Engineer: What is the target, and where does the binder sit?

Analyst: It is acyl carrier protein from Alphaproteobacteria. Our nanobody faces a mostly helical site where acidic residues border a hydrophobic patch. Every structure and binding verdict here is computed, not measured.

Engineer: The target sequence is MEQMAEGIDPATLDRLLDLVAKEGMVEREKLKPDATFEELGIQSADMVVVLMAIEEEFGVYIPVDGDLADAETVGDFLKVLAARMKEDAA

The starting nanobody, numbered sequentially along its chain, is EVQLVESGGGVVQPGGSLRLSCAASGFTFSDHSMYWYRQAAGIERELIASISFSDTTKYVDSVKGRFTISRDNSENTMYLQMNSLRAEDTGLYYCAKRRDGSYPDYSDPDERFYWGQGTLVTVSS

Co-folded model of the target and the binder:
Amino acid sequence: MEQMAEGIDPATLDRLLDLVAKEGMVEREKLKPDATFEELGIQSADMVVVLMAIEEEFGVYIPVDGDLADAETVGDFLKVLAARMKEDAA
Amino acid sequence: EVQLVESGGGVVQPGGSLRLSCAASGFTFSDHSMYWYRQAAGIERELIASISFSDTTKYVDSVKGRFTISRDNSENTMYLQMNSLRAEDTGLYYCAKRRDGSYPDYSDPDERFYWGQGTLVTVSS
């Protein structure tokens, strides 16, 4: 059980990680919680496309200059997403 | 079928301005994020600006403060206002829309998008 997935159901997490892998052009298997975006080779421009895709597919907006600016790992990124999904559900 | 048509490119002096347009058809424009890319000679296309379906904008550092992306959903058109143009802004400017549905397993990053034909911007020194 991945603790960073708290607040995101497993099926949604799977769809999210598939989208990140495809739009970030990275192997899905490399998206581990402690992997950094730098280690994965995901450039900031590609991250913009990933975030725009997430907004289109899940209706979740994440400001790139907000909480995400401090996210270094996949785990950090997922925590930001989970928090935003909780806020939008309110 | 998705079609994207860029226009508004031309020759301009450094410090000048141009406004690019991207006319879109073949999809529900208001539901989709849109992107501007540019390509200088001998370089891969690079993202420069994006605008979400909810009008949130993002820019790369090299154009922040100089370029403004916008959209008009009633006209199915995206715009790029380019001010304070520099020689390094010279290139072919493309609008792009992310592909819907299934994502092919491609090694080519350009396969993520539908593309227009591009409009040329030349900033003369």

What does S52T+T56S do?

Analyst: In CDR2, S52 rests against target M52, and T56 against target Y61. The pair is predicted to diminish binding sharply. No reliable pose emerges, and neither mutation can be singled out.

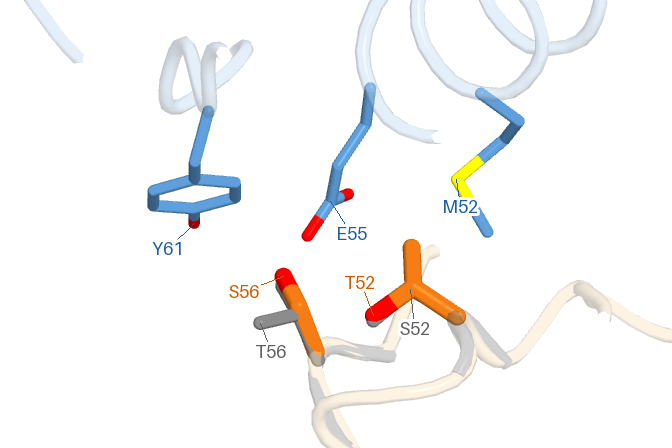
S52T+T56S is overlaid on the parent's pose near target M52, E55 and Y61, with old side chains gray, new ones orange and target residues blue. Each close-up shows one of several predicted models, with close polar atoms joined by dashes; only those that persist from model to model count as bonds in the text.

Engineer: And R112N, in CDR3?

Analyst: R112 forms a salt bridge with target D46, touches E23 and M25, and hydrogen-bonds to E23's backbone. The mutation is expected to hurt badly. The pose is uncertain, but short, neutral asparagine presumably cannot replace that network.

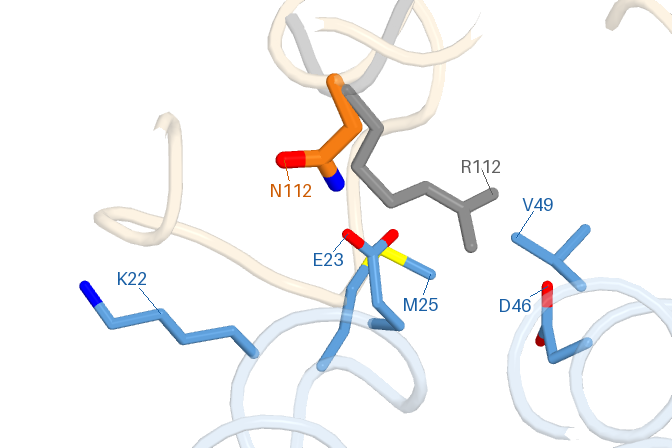
R112N is overlaid on the parent's pose near target E23, M25 and D46.

Engineer: What about T56F+F113M?

Analyst: T56 contacts target Y61, while F113 in CDR3 covers target V49. The modelled interaction gets much weaker, with no dependable pose to explain why.

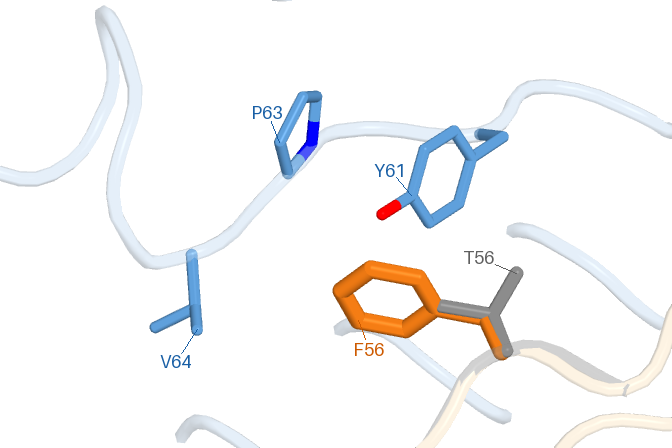
T56F is overlaid on the parent's pose near target Y61, P63 and V64.

Engineer: How does H32Y fare?

Analyst: H32, in CDR1, only grazes target E56. This variant is far less likely to bind, by the model. Its placement is unresolved, and that faint contact doesn't explain the loss.

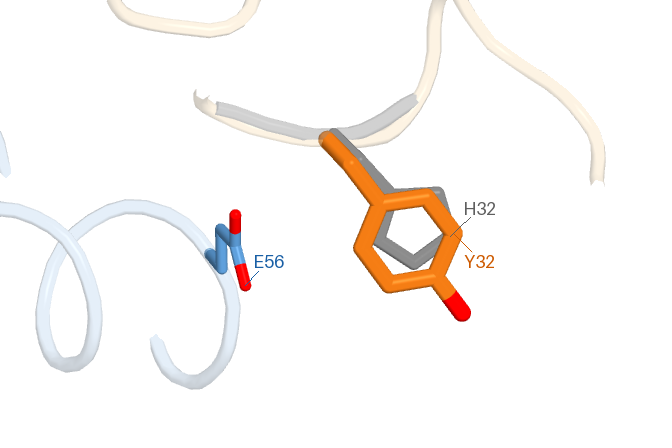
H32Y is overlaid on the parent's pose beside target E56.

Engineer: And S50N+F113A?

Analyst: S50 in CDR2 brushes target V48 and M52, and F113 meets target V49. The pair is predicted to be very damaging, leaving no trustworthy pose. Both variants replacing F113 suffer, so its ring may matter, though neither isolates it.

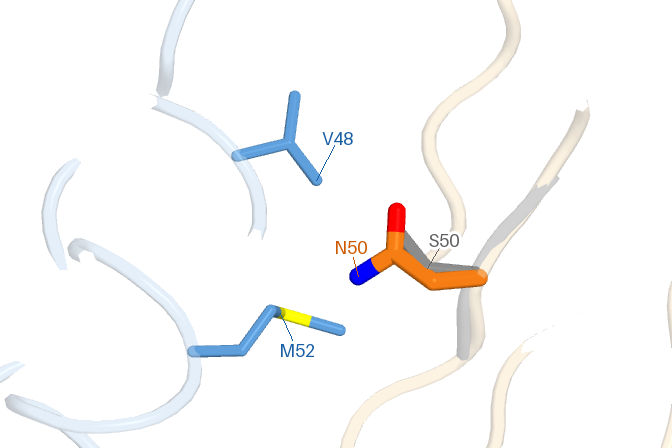
S50N is overlaid on the parent's pose near target V48 and M52.

Engineer: What about S52T+T56G?

Analyst: These positions contact target M52 and Y61, respectively. The pair is expected to hurt, and its pose is uncertain. Threonine's extra methyl may fit poorly at 52, but both mutations remain suspects.

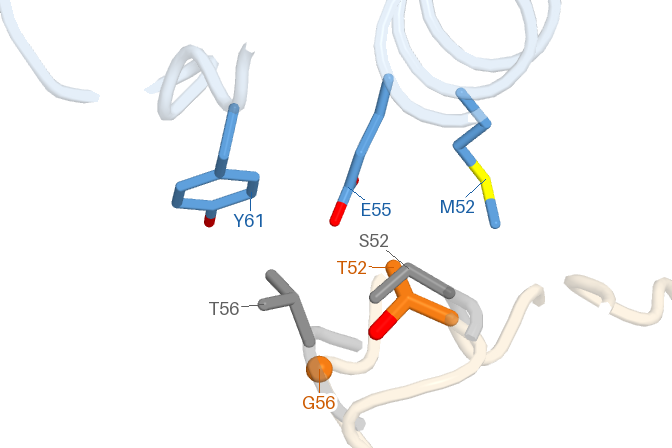
S52T+T56G is shown with target M52, E55 and Y61.

Engineer: What does F53D do?

Analyst: F53, in CDR2, lies against target E55 and E56. The modelled interaction becomes far weaker. No convincing pose remains, plausibly because aspartate sacrifices packing and repels both glutamates.

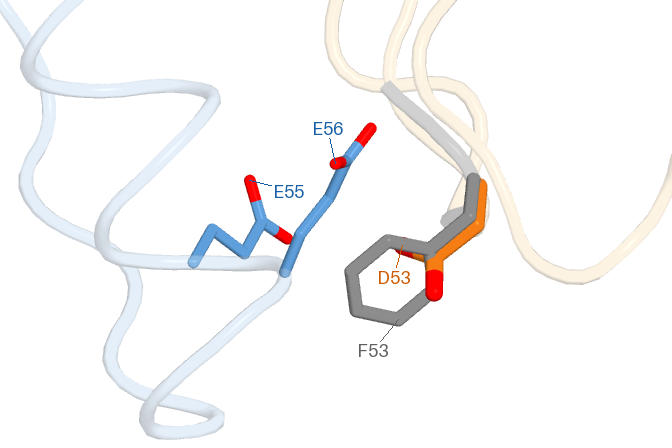
F53D is overlaid on the parent's pose near target E55 and E56.

Engineer: And F53R?

Analyst: It replaces the same ring beside target E55 and E56. This is predicted to boost binding, and the variant becomes the parent. R53 leans on target E55 and hydrogen-bonds to E56's backbone; a long, positive side chain probably suits this acidic edge. Elsewhere, binder R99 gains a backbone hydrogen bond to target K22, and binder Y106 meets target M25 and V26.

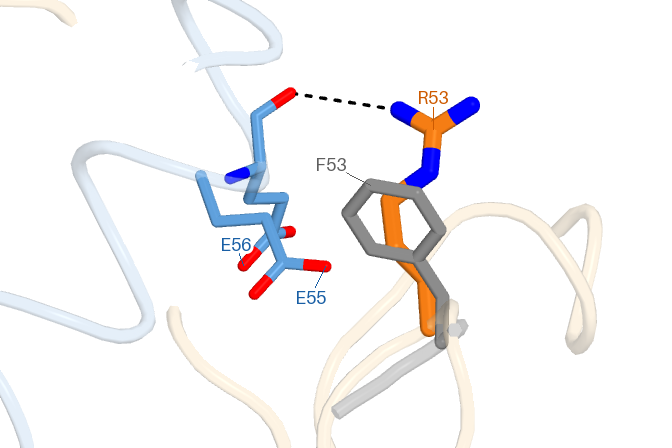
F53R is shown with target E55 and E56.

Engineer: What about R53S?

Analyst: R53 holds those contacts with target E55 and E56. Serine is expected to hurt greatly. The pose is unresolved, but serine is probably too short to pack as arginine or phenylalanine does.

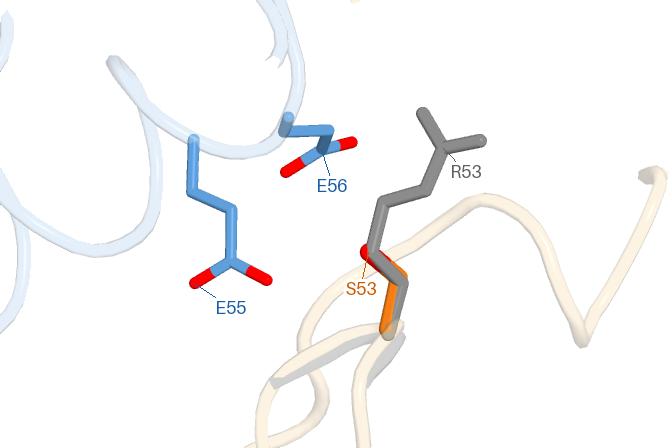
R53S is overlaid on the parent's pose near target E55 and E56.

Engineer: How does K58W+Y106P fare?

Analyst: K58 in CDR2 touches target V48, and Y106 in CDR3 touches target M25 and V26. The pair is predicted to be advantageous, and both carry forward. W58 sits against target V48, while P106 merely skims M25. Tryptophan may suit that hydrophobic surface better, though this variant cannot divide the credit.

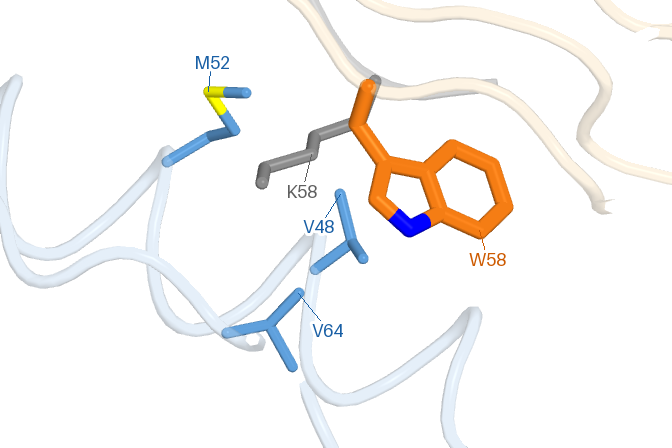
K58W is shown with target V48, M52 and V64.

Engineer: And S50Y?

Analyst: S50 scarcely reaches target V48 and M52. Tyrosine is predicted to diminish binding. It packs against both, but binder Y35 loses target V49, binder S52 loses target M52, and binder R99 loses its bond to target K22. The ring seems to crowd its neighbors.

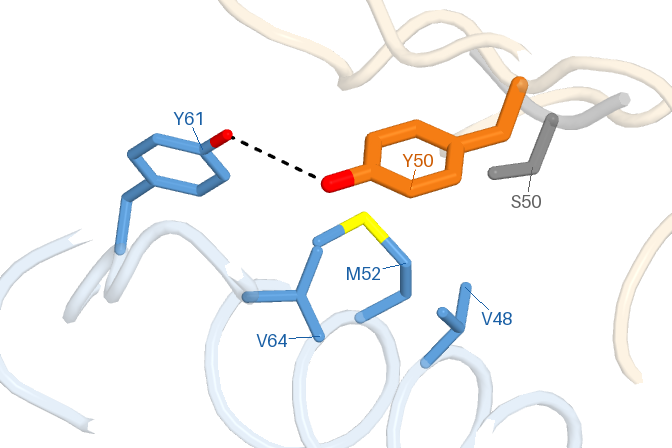
S50Y is shown with target V48, M52, Y61 and V64.

Engineer: What about Y103D+R112W?

Analyst: In CDR3, Y103 lies against target K22 and hydrogen-bonds to its backbone, while R112 engages target E23, M25 and D46. By the model, this variant is much less likely to bind. D103 hardly reaches target K22, W112 touches target K22 and E23 without the salt bridge, and binder P109 loses target M25. Packing apparently cannot replace those polar links, though either mutation could be responsible.

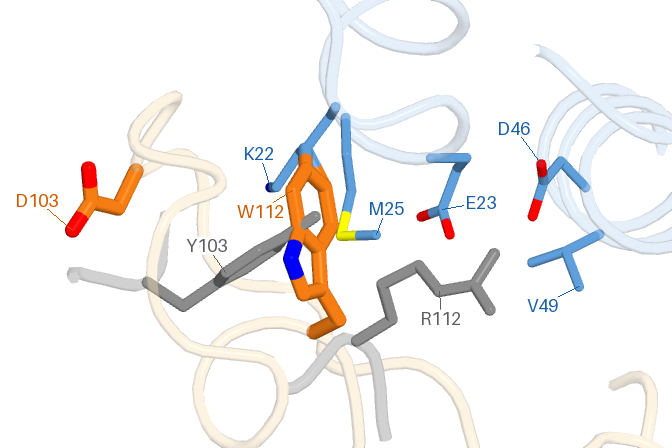
Y103D+R112W is shown with target K22, E23, M25 and D46.

Engineer: What does T56G do alone?

Analyst: T56 rests on target Y61. The modelled interaction gets stronger, making this the parent. Glycine only grazes that ring, but binder S52 now packs against it, and binder R53 and S54 gain backbone hydrogen bonds to target E55. Binder R99 loses its bond to target K22. Glycine probably lets CDR2 settle closer. That casts suspicion on S52T in the earlier pairing, although the parent differs.

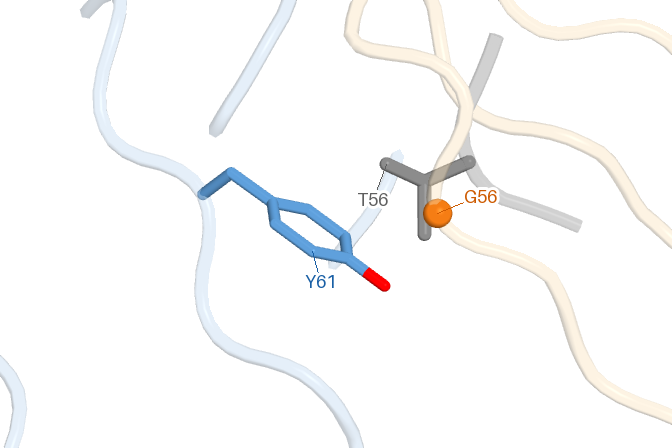
T56G is shown with target Y61.

Engineer: And D100K?

Analyst: D100, in CDR3, lightly touches target K22. Lysine is predicted to be tolerated, with essentially no change, so the parent stays. K100 forms a salt bridge with target E57, perhaps offset by the cost of shedding water.

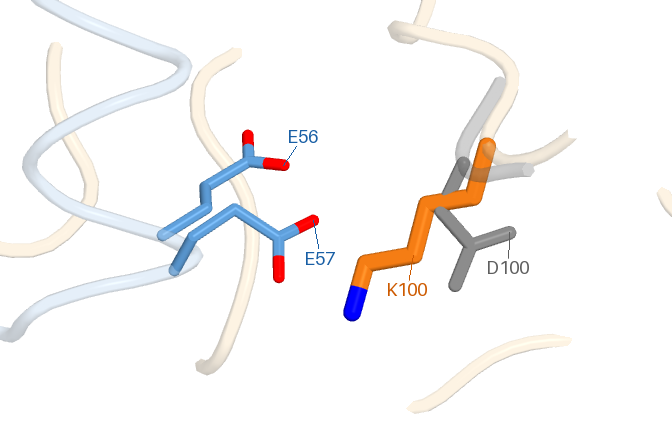
D100K is shown with target E56 and E57.

Engineer: How about S52K+R53Y?

Analyst: S52 contacts target M52 and Y61, while R53 packs against target E55 and makes a backbone hydrogen bond to it. The pair is expected to hurt severely. K52 forms a salt bridge with target E55 and bonds to I62's backbone; Y53 lies on target E55 and E56 and bonds to E55's backbone. But the pose shifts: binder S33, L47 and S54 lose contacts with target M52, V48 and E55, respectively. The new bonds seemingly cost the wider fit.

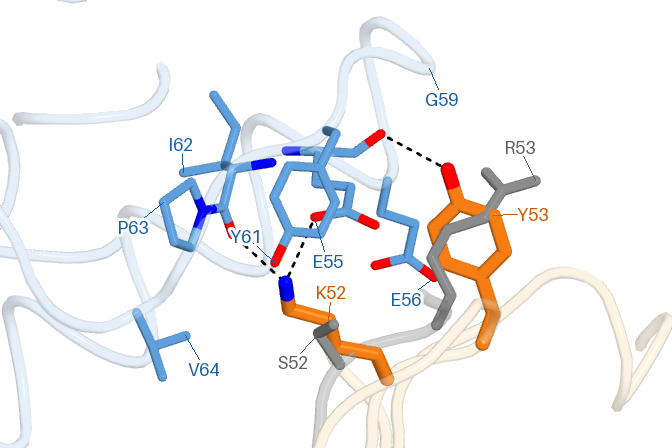
S52K+R53Y is shown with target E55, E56, Y61 and I62.

Engineer: And W58K?

Analyst: W58 now covers target A45, V48 and V64. Restoring lysine is predicted to be damaging. K58 keeps target V48 and V64 but loses A45, and new contacts between binder H32 and target E56 don't compensate. This isolates tryptophan's contribution, probably its broad nonpolar face.

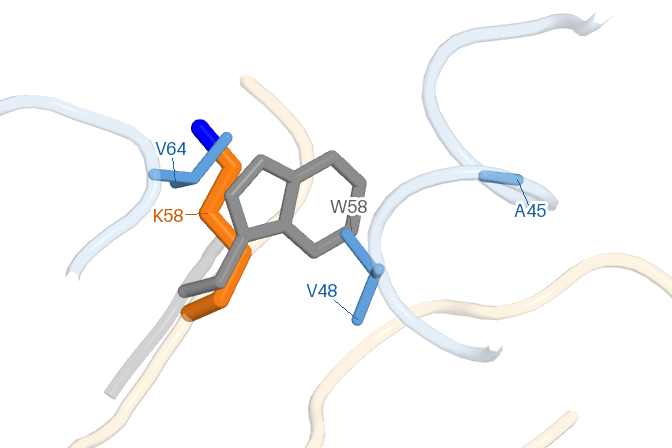
W58K is shown with target A45, V48 and V64.

Engineer: Which design comes out best?

Analyst: F53R+T56G+K58W+Y106P is predicted to bind far better than the start, with moderate confidence in its interface. Its sequence is EVQLVESGGGVVQPGGSLRLSCAASGFTFSDHSMYWYRQAAGIERELIASISRSDGTWYVDSVKGRFTISRDNSENTMYLQMNSLRAEDTGLYYCAKRRDGSYPDPSDPDERFYWGQGTLVTVSS

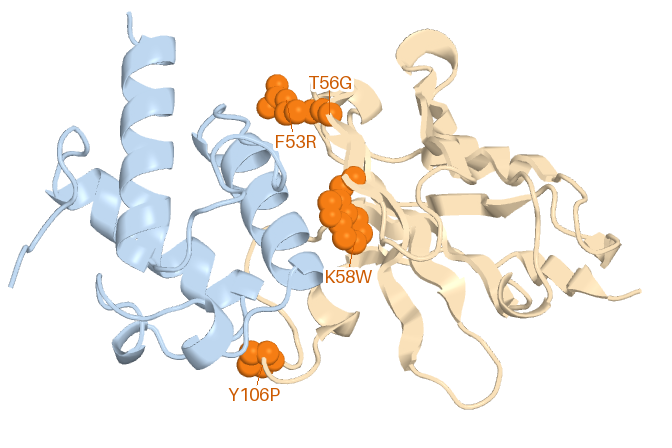
The final complex shows the target in pale blue, the binder in pale orange and mutated side chains as orange spheres.

Engineer: What does this target want from a binder?

Analyst: The predictions favor hydrophobic cover over target A45, V48, V49, M52 and V64, supplied by binder Y35, L47, W58 and F113. Around it they favor arginines: R53 beside target E55, R98 bridging target E23, E56 and E57, and R112 paired with target D46. Binder Y103 and P109 rest on target K22 and M25.

They also favor small residues in CDR2: serine at 50 and 52, glycine at 56, with S54 hydrogen-bonding to target E55. They argue against bulk at 50, a short or acidic residue at 53, tyrosine at 32 and replacing R112. An added contact is not expected to help when it dislodges several existing ones.